Engineer: The target is acyl carrier protein, with this sequence: MSQEAILEKVRSIVTEQLSVEAGEVKPESSFQNDLGADSLDTVELVMALEEAFDIEIPDEAAEGITTVGDAVKYIEDKQA

The starting binder is: SEVEEILRSMDNPAETERYMLRTFREILREIRERRRRLRRGDDDEDEEEIRRLERRQEYYRREFARFVAREKLRELARQQ

Structure prediction before any mutation:
């Protein structure tokens, strides 16, 4: 799956889970600082990504996912 | 066990938060696994367990909100 395709899918999930507009969801967007997520929202978001991409995101890796771009890179690395 | 972990967590807010988020994630994972079994046509016992876990999910969401509020109040009190 291309990085652009991963980003599109992540954007769709983020807009639905956090109730934000797609235009706010950029690679540099921080889930908590820019998109209004709290820590529980981030947990739910990570699990939605696991399900959507059929991957596992361990707690240690999830702690390193703070921006949309972090998520895209992790997913790209796990699907390769 | 759980009581001992809670007592230890009361001494360190960061550890308390991690414990609560880990517990919350485990509940969500269990719900996900039971929903998958239901979709495969397995026994209806999973349906009742899902409702029980969903109530527990709500309980932990409330407890986390109370924890965050208490930490905010403690921080404000230290500034006076």
């Amino acid at each position: 799956m291309s990085q652009e395709a991963i980003l599109e899918k992540v954007r769709s999930i983020v807009t639905e889970q956090l109730s934000v507009e797609a235009g706010e969801v950029k690679p540099e967007s921080s889930f908590q600082n820019d998109l209004g997520a709290d820590s529980l929202d981030t947990v739910e978001l990570v699990m939605a990504l696991e399900e959507a991409f059929d991957i596992e995101i361990p707690d240690e890796a999830a702690e390193g996912i703070t921006t949309v771009g972090d998520a895209v890179k992790y997913i790209e690395d796990k699907q390769a | 066990s759980e009581v001992e972990e809670i007592l230890r967590s009361m001494d360190n807010p960061a550890e308390t938060e991690r414990y609560m988020l880990r517990t919350f994630r485990e509940i969500l994972r269990e719900i996900r696994e039971r929903r998958r079994r239901l979709r495969r046509g397995d026994d209806d016992e999973d349906e009742e367990e899902i409702r029980r876990l969903e109530r527990r999910q709500e309980y932990y969401r409330r407890e986390f909100a109370r924890f965050v509020a208490r930490e905010k109040l403690r921080e404000l009190a230290r500034q006076q």

Analyst: Every structure and every effect on binding discussed here is computed rather than measured.

Engineer: The first step is R25I, in the binder's second helix. What happens?

Analyst: It is predicted to be harmful, so the starting design remains the incumbent, the best so far. Binder R25 lies against target V43 and D59 and forms a salt bridge with D59. Isoleucine cannot pair with that acid, which may explain the loss, but the variant's placement is too uncertain to read new contacts from it.

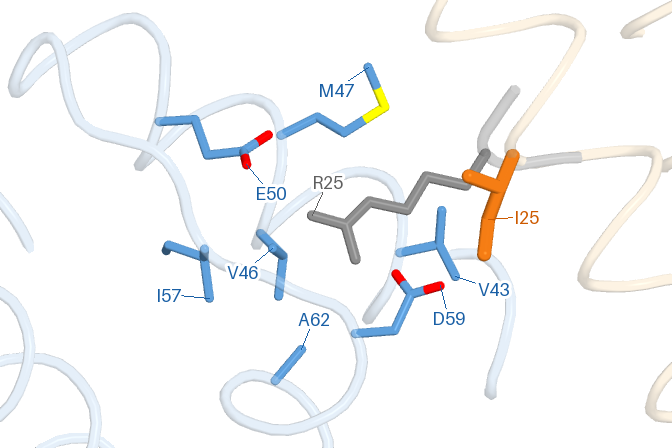
R25I, with the old side chain gray, the new one orange and target residues, including V43, M47 and D59, blue. These views use one predicted model apiece and draw its polar contacts as dashes; the text follows the consensus of the predictions, so the two can differ.

Engineer: What about L21A, in the same helix?

Analyst: That is predicted to boost binding greatly, and it becomes the incumbent. The leucine rests on target S39 and L40, whereas alanine only grazes them and V43. Binder E17 now presses against target S39, binder R22 pairs with target E63, and binder R25 shifts its packing from target D59 to M47. Leucine may be too bulky here to let the helix settle.

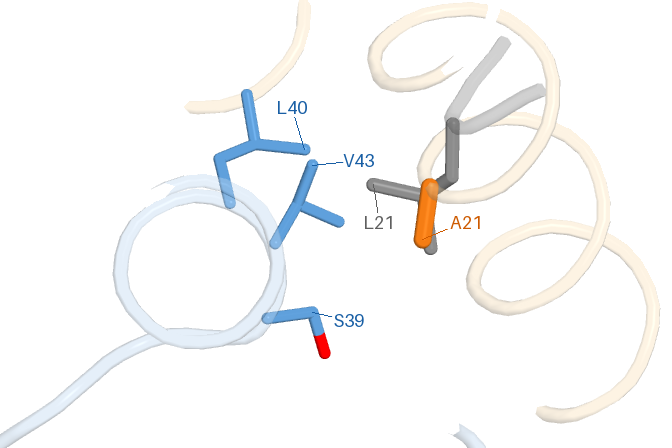
L21A beside target S39, L40 and V43.

Engineer: How does Y60K, in the third helix, fare?

Analyst: It is predicted to be harmless but no help, and is not kept. Tyrosine only brushes target L40, and lysine holds no lasting contact. Salt bridges elsewhere are both gained and lost, with little apparent net effect.

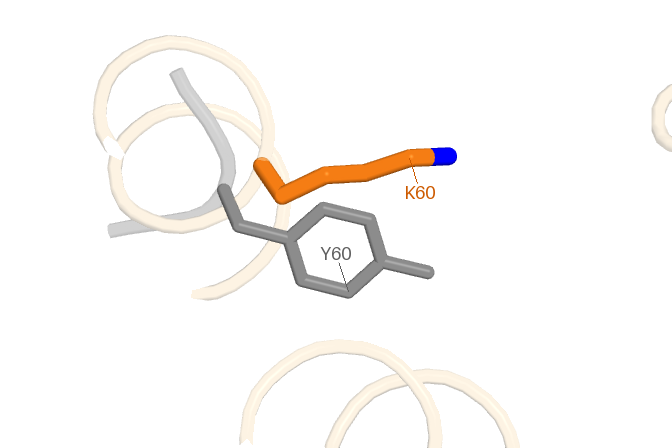
Y60K, with the old binder laid onto the new pose and no target residue near enough to draw.

Engineer: And V68I, further along that helix?

Analyst: This substitution is predicted to be helpful and joins the incumbent. Valine makes no consistent contact, while isoleucine reaches target L40 and the loop residue D38. The extra carbon probably closes a small gap. Elsewhere, binder R29 gains a salt bridge to target E50 and a hydrogen bond to the backbone of I57, while binder R22, R32 and R61 give up contacts.

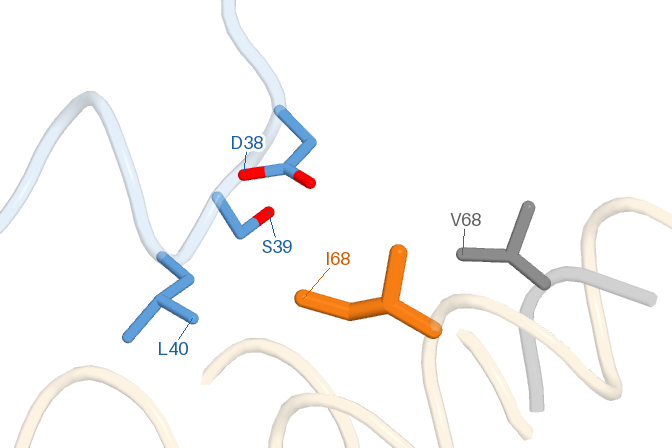
V68I with target D38, S39 and L40.

Engineer: The next step combines E17I, F24L and L28N in the second helix with F64H in the third. What is the result?

Analyst: The set is predicted to diminish binding, so it is dropped. Binder I17 loses the hydrogen bond to target S39, and L24 keeps target V43 but not the ring's contacts with L40 and E44. Binder N28 still meets target M47, while H64 stays on target L40 and hydrogen-bonds to S39. Poorer coverage of the target's nonpolar surface is a plausible cause, though no single substitution can be blamed.

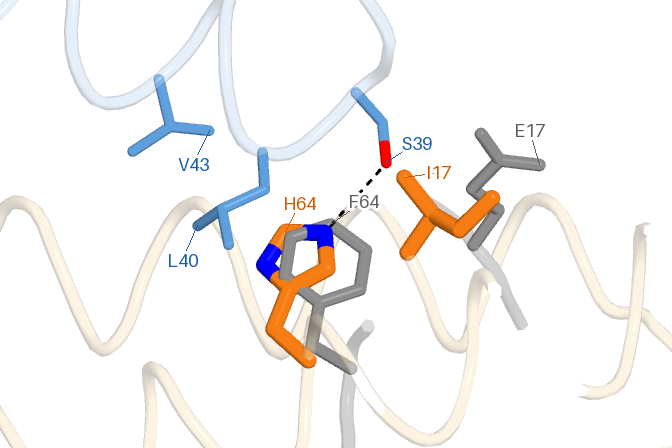
F64H and E17I near target S39, L40 and V43.

Engineer: What does E17D do alone?

Analyst: Binding is predicted to stay about the same, and the incumbent stands. The shorter aspartate keeps the hydrogen bond to target S39 without glutamate's packing against it, which suggests that this packing adds little.

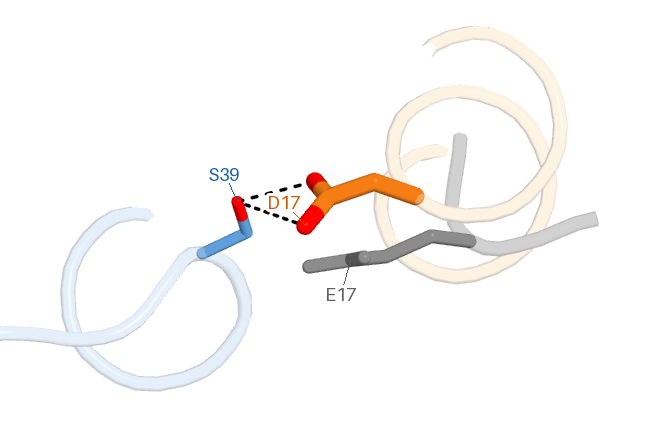
E17D next to target S39.

Engineer: How about Q79A, near the end of the third helix?

Analyst: It is predicted to be harmless, with no gain to carry forward. Neither glutamine nor alanine engages the target. Binder R29 loses its salt bridge to target E50 at no evident cost.

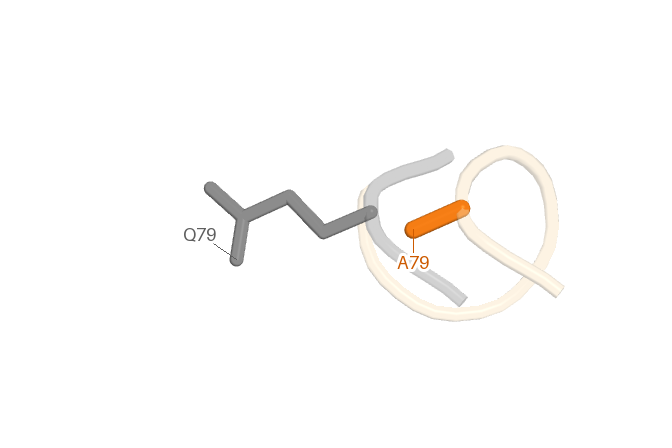
Q79A, with no target residue close enough to show.

Engineer: What comes of E17D, F24Y, E30Q and L38V together, all in the second helix?

Analyst: They are predicted to boost binding, and all four enter the incumbent. Binder Y24 gives up target L40 but stays against V43 and E44, adding a hydrogen bond to E44. Binder D17 still bonds to target S39, and binder positions 30 and 38 are off the interface before and after. Binder R18 and R22 gain salt bridges to target E63 and E60 respectively, while R29 lets go of target E50 and I57. A tyrosine hydroxyl suits a neighboring carboxylate, making it a reasonable explanation, but this step does not isolate it.

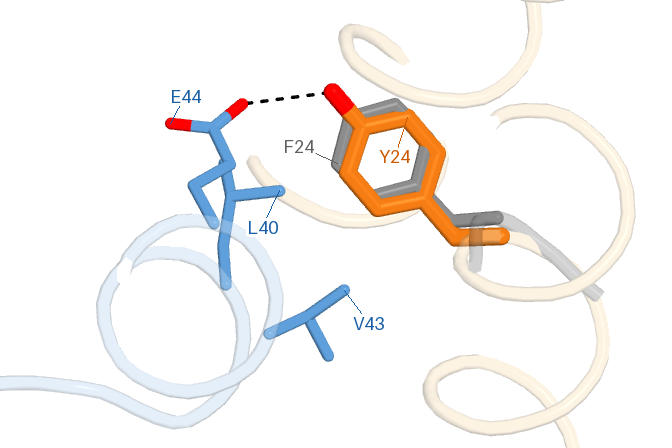
F24Y alongside target L40, V43 and E44.

Engineer: What is the effect of A65R, in the third helix?

Analyst: It is predicted to be neutral, so alanine stays. Where alanine skims target L40, arginine lies against it and forms a salt bridge with target D41. The contacts do not explain why these additions bring no benefit.

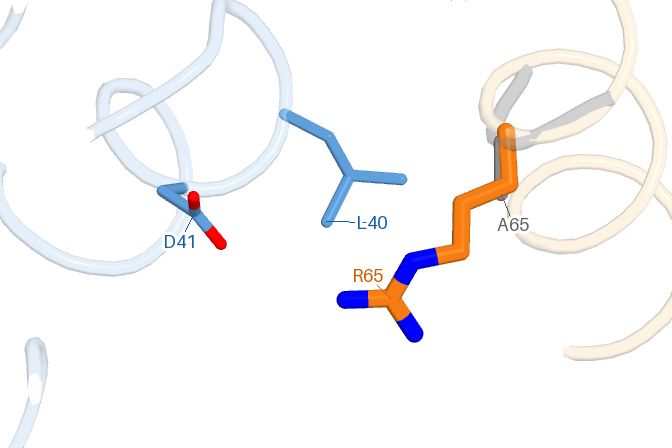
A65R with target L40 and D41.

Engineer: Now take A21L and R36N in the second helix, with R61H and A65V in the third.

Analyst: That combination is predicted to be very harmful and is discarded. In the incumbent, binder R36 pairs with target E51, and R61 pairs with target E44 while leaning on L40. Binder A21 and A65 lightly touch target V43 and L40 respectively. The variant cannot be placed reliably, so its contacts are unknown. Restoring L21 is suspect, given the earlier gain from removing it, but the other substitutions may contribute.

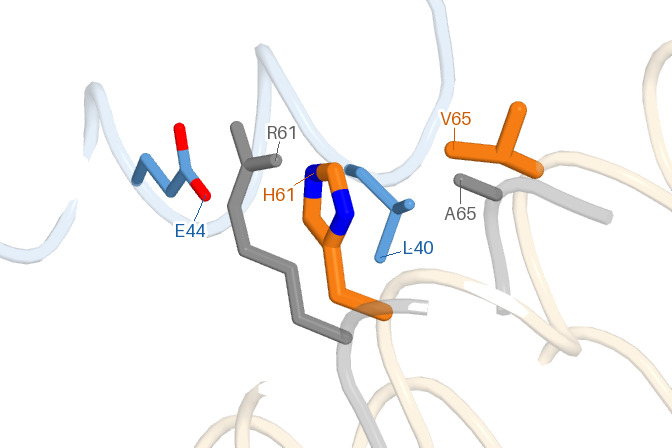
R61H and A65V near target L40 and E44.

Engineer: And D17S and R22K in the second helix, with A65S and K72S in the third?

Analyst: These are predicted to diminish binding, and none is kept. Binder R22 has salt bridges to target E60 and E63, whereas K22 merely brushes target D59. Binder R18 also loses target E63. Binder S17 preserves the hydrogen bond to target S39, S65 still grazes target L40, and S72 drops a faint contact with target D38. Weaker charge pairing across the acidic patch could be responsible, although the effects cannot be separated.

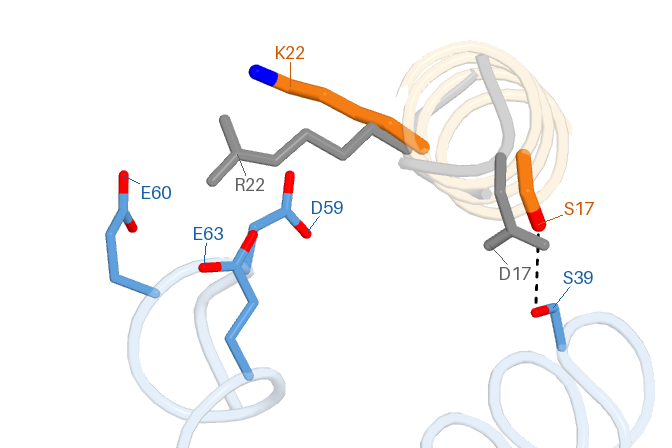
R22K and D17S with target S39, D59, E60 and E63.

Engineer: What does K72Y do by itself?

Analyst: It is predicted to be harmless, without improving on the incumbent, which keeps lysine. That lysine only just reaches target D38, and tyrosine finds no stable partner, so the position seems peripheral.

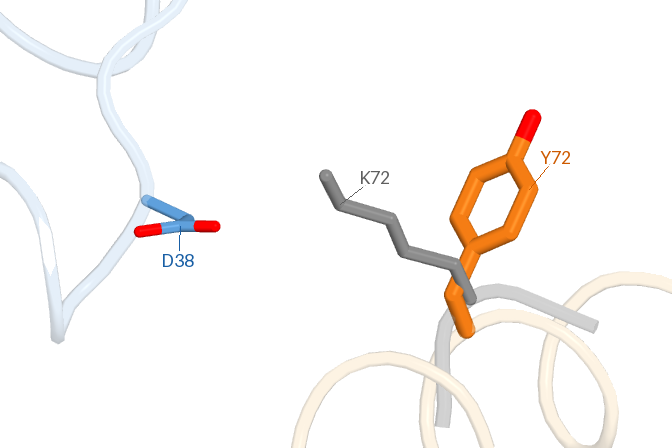
K72Y and target D38.

Engineer: How does M10G, in a binder loop, turn out?

Analyst: Little change in binding is predicted, and methionine stays. Neither residue has a persistent contact with the target, and any added flexibility from glycine appears to be tolerated.

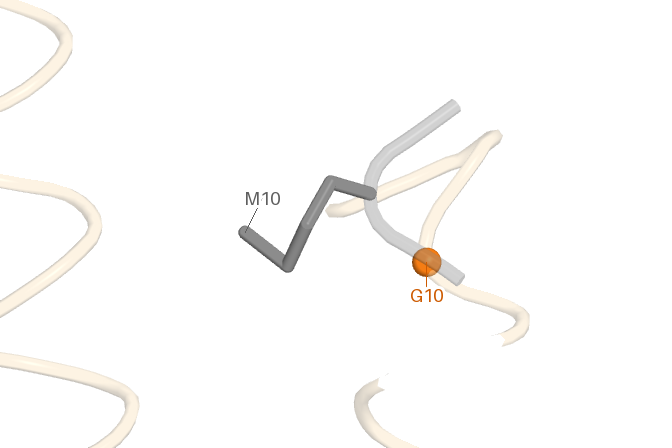
M10G, with no target residue within drawing range.

Engineer: What about R22W, back in the second helix?

Analyst: This is also predicted to be neutral and is not adopted. Tryptophan gives up the salt bridges to target E60 and E63 and only skims D59. Those bridges therefore look dispensable, at least while binder R18 still pairs with target E63. That cautions against blaming R22K alone for the earlier setback.

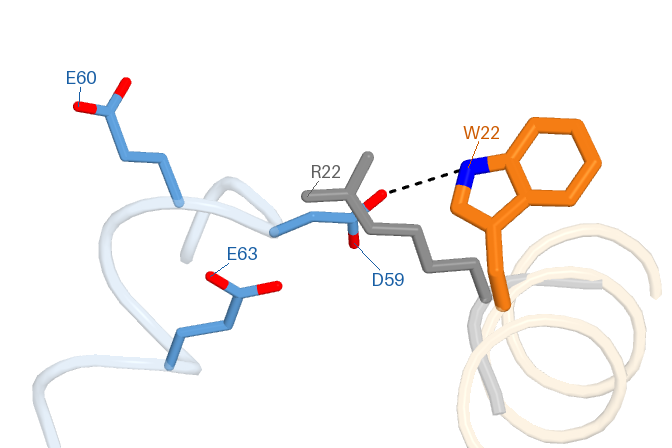
R22W beside target D59, E60 and E63.

Engineer: And R29Q, two turns along?

Analyst: It is predicted to leave binding much as it is, so the incumbent holds. Glutamine still rests against target M47 but lacks arginine's salt bridge to D59. Binder R18 and R22 lose bridges too, while binder R32 gains contact with target M47. The remaining charge pairs may be enough to compensate.

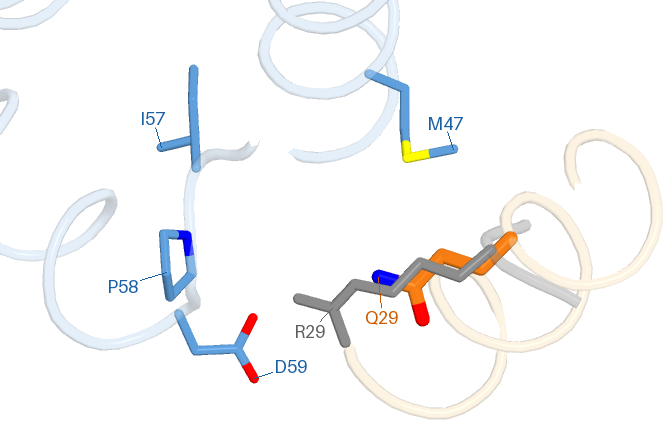
R29Q with target M47, I57, P58 and D59.

Engineer: What happens with R61K, in the third helix?

Analyst: The swap is predicted to be harmless, though it earns no place in the incumbent. Like arginine, lysine lies along target L40 and pairs with E44. Both offer a nonpolar stalk and a positive tip, which suits a leucine next to an acid.

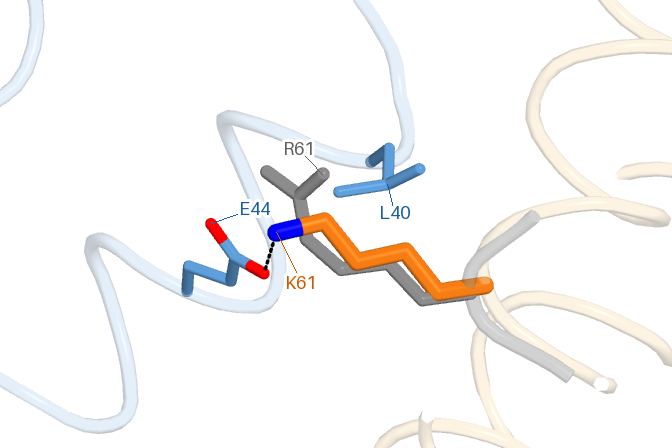
R61K near target L40 and E44.

Engineer: And R61P, at the same position?

Analyst: Proline is predicted to diminish binding sharply, and arginine is retained. The salt bridge to target E44 disappears, and contact with L40 becomes faint. Binder F64 also comes away from target S39 and L40, and I68 from target D38. Proline lacks the backbone hydrogen bond donor that a helix uses, so it probably distorts this stretch and displaces its neighbors.

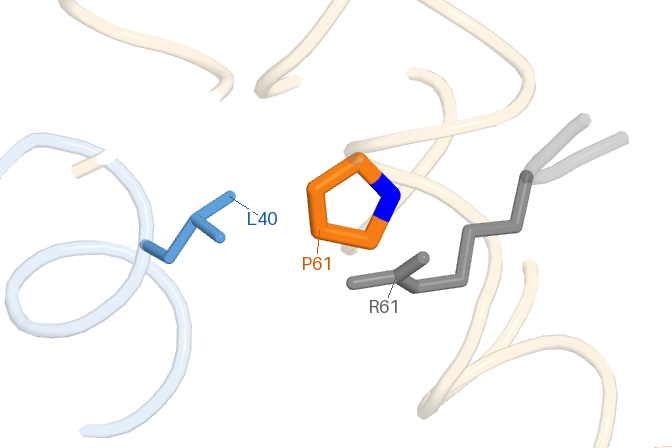
R61P beside target L40, with the old binder laid onto the new pose.

Engineer: What does I68Y do, in the same helix?

Analyst: It is predicted to be strongly harmful, so isoleucine stays. Tyrosine keeps contact with target D38 but loses L40, and new contacts from binder L28, R32 and R61 do not make up for it. Taken with valine, this suggests a narrow preference in size and shape: valine falls short, while a large ring fits poorly.

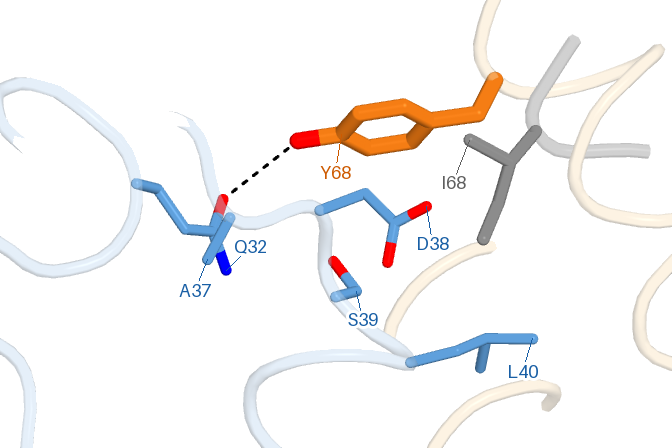
I68Y among target Q32, A37, D38, S39 and L40.

Engineer: Which design comes out best overall?

Analyst: The incumbent carrying E17D, L21A, F24Y, E30Q, L38V and V68I. It is predicted to bind far better than the start, and its interface is modelled with confidence. Its sequence is: SEVEEILRSMDNPAETDRYMARTYREILRQIRERRRRVRRGDDDEDEEEIRRLERRQEYYRREFARFIAREKLRELARQQ

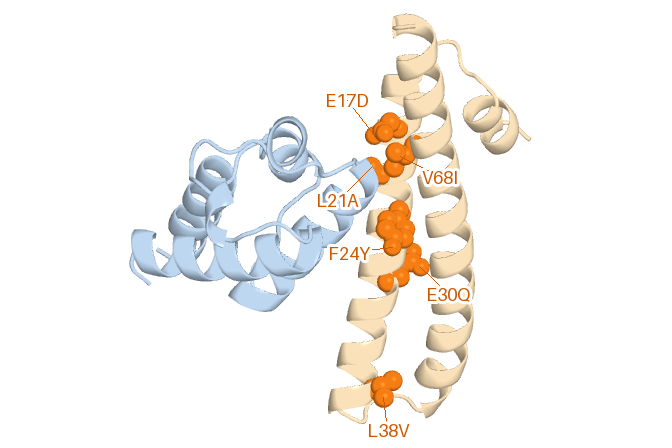
The whole final complex, with the target pale blue, the binder pale orange and side chains that differ from the start as orange spheres.

Engineer: So what does this target want from a binder?

Analyst: The predictions favor close coverage of target L40, V43 and M47, with positive charges facing the surrounding acids. The clearest gains come from fit: a small alanine at binder position 21 and isoleucine at 68. Binder F64 and L28 cover target L40 and M47 respectively, Y24 offers a ring to target V43 and a hydrogen bond to E44, and D17 bonds to target S39. The case for those four rests mainly on contacts and combined substitutions.

Among the binder's charges, the predictions favor keeping R25, which meets target E50, D59 and the backbone of I57 while lying over V43 and M47, and either arginine or lysine at 61 for target E44. Binder R18, R22, R29, R32 and R36 pair with further acids, though R22 or R29 can be replaced singly, and an extra salt bridge from position 65 adds no clear benefit. The substitutions to avoid, by these predictions, are leucine at 21, isoleucine at 25, proline at 61 and tyrosine at 68.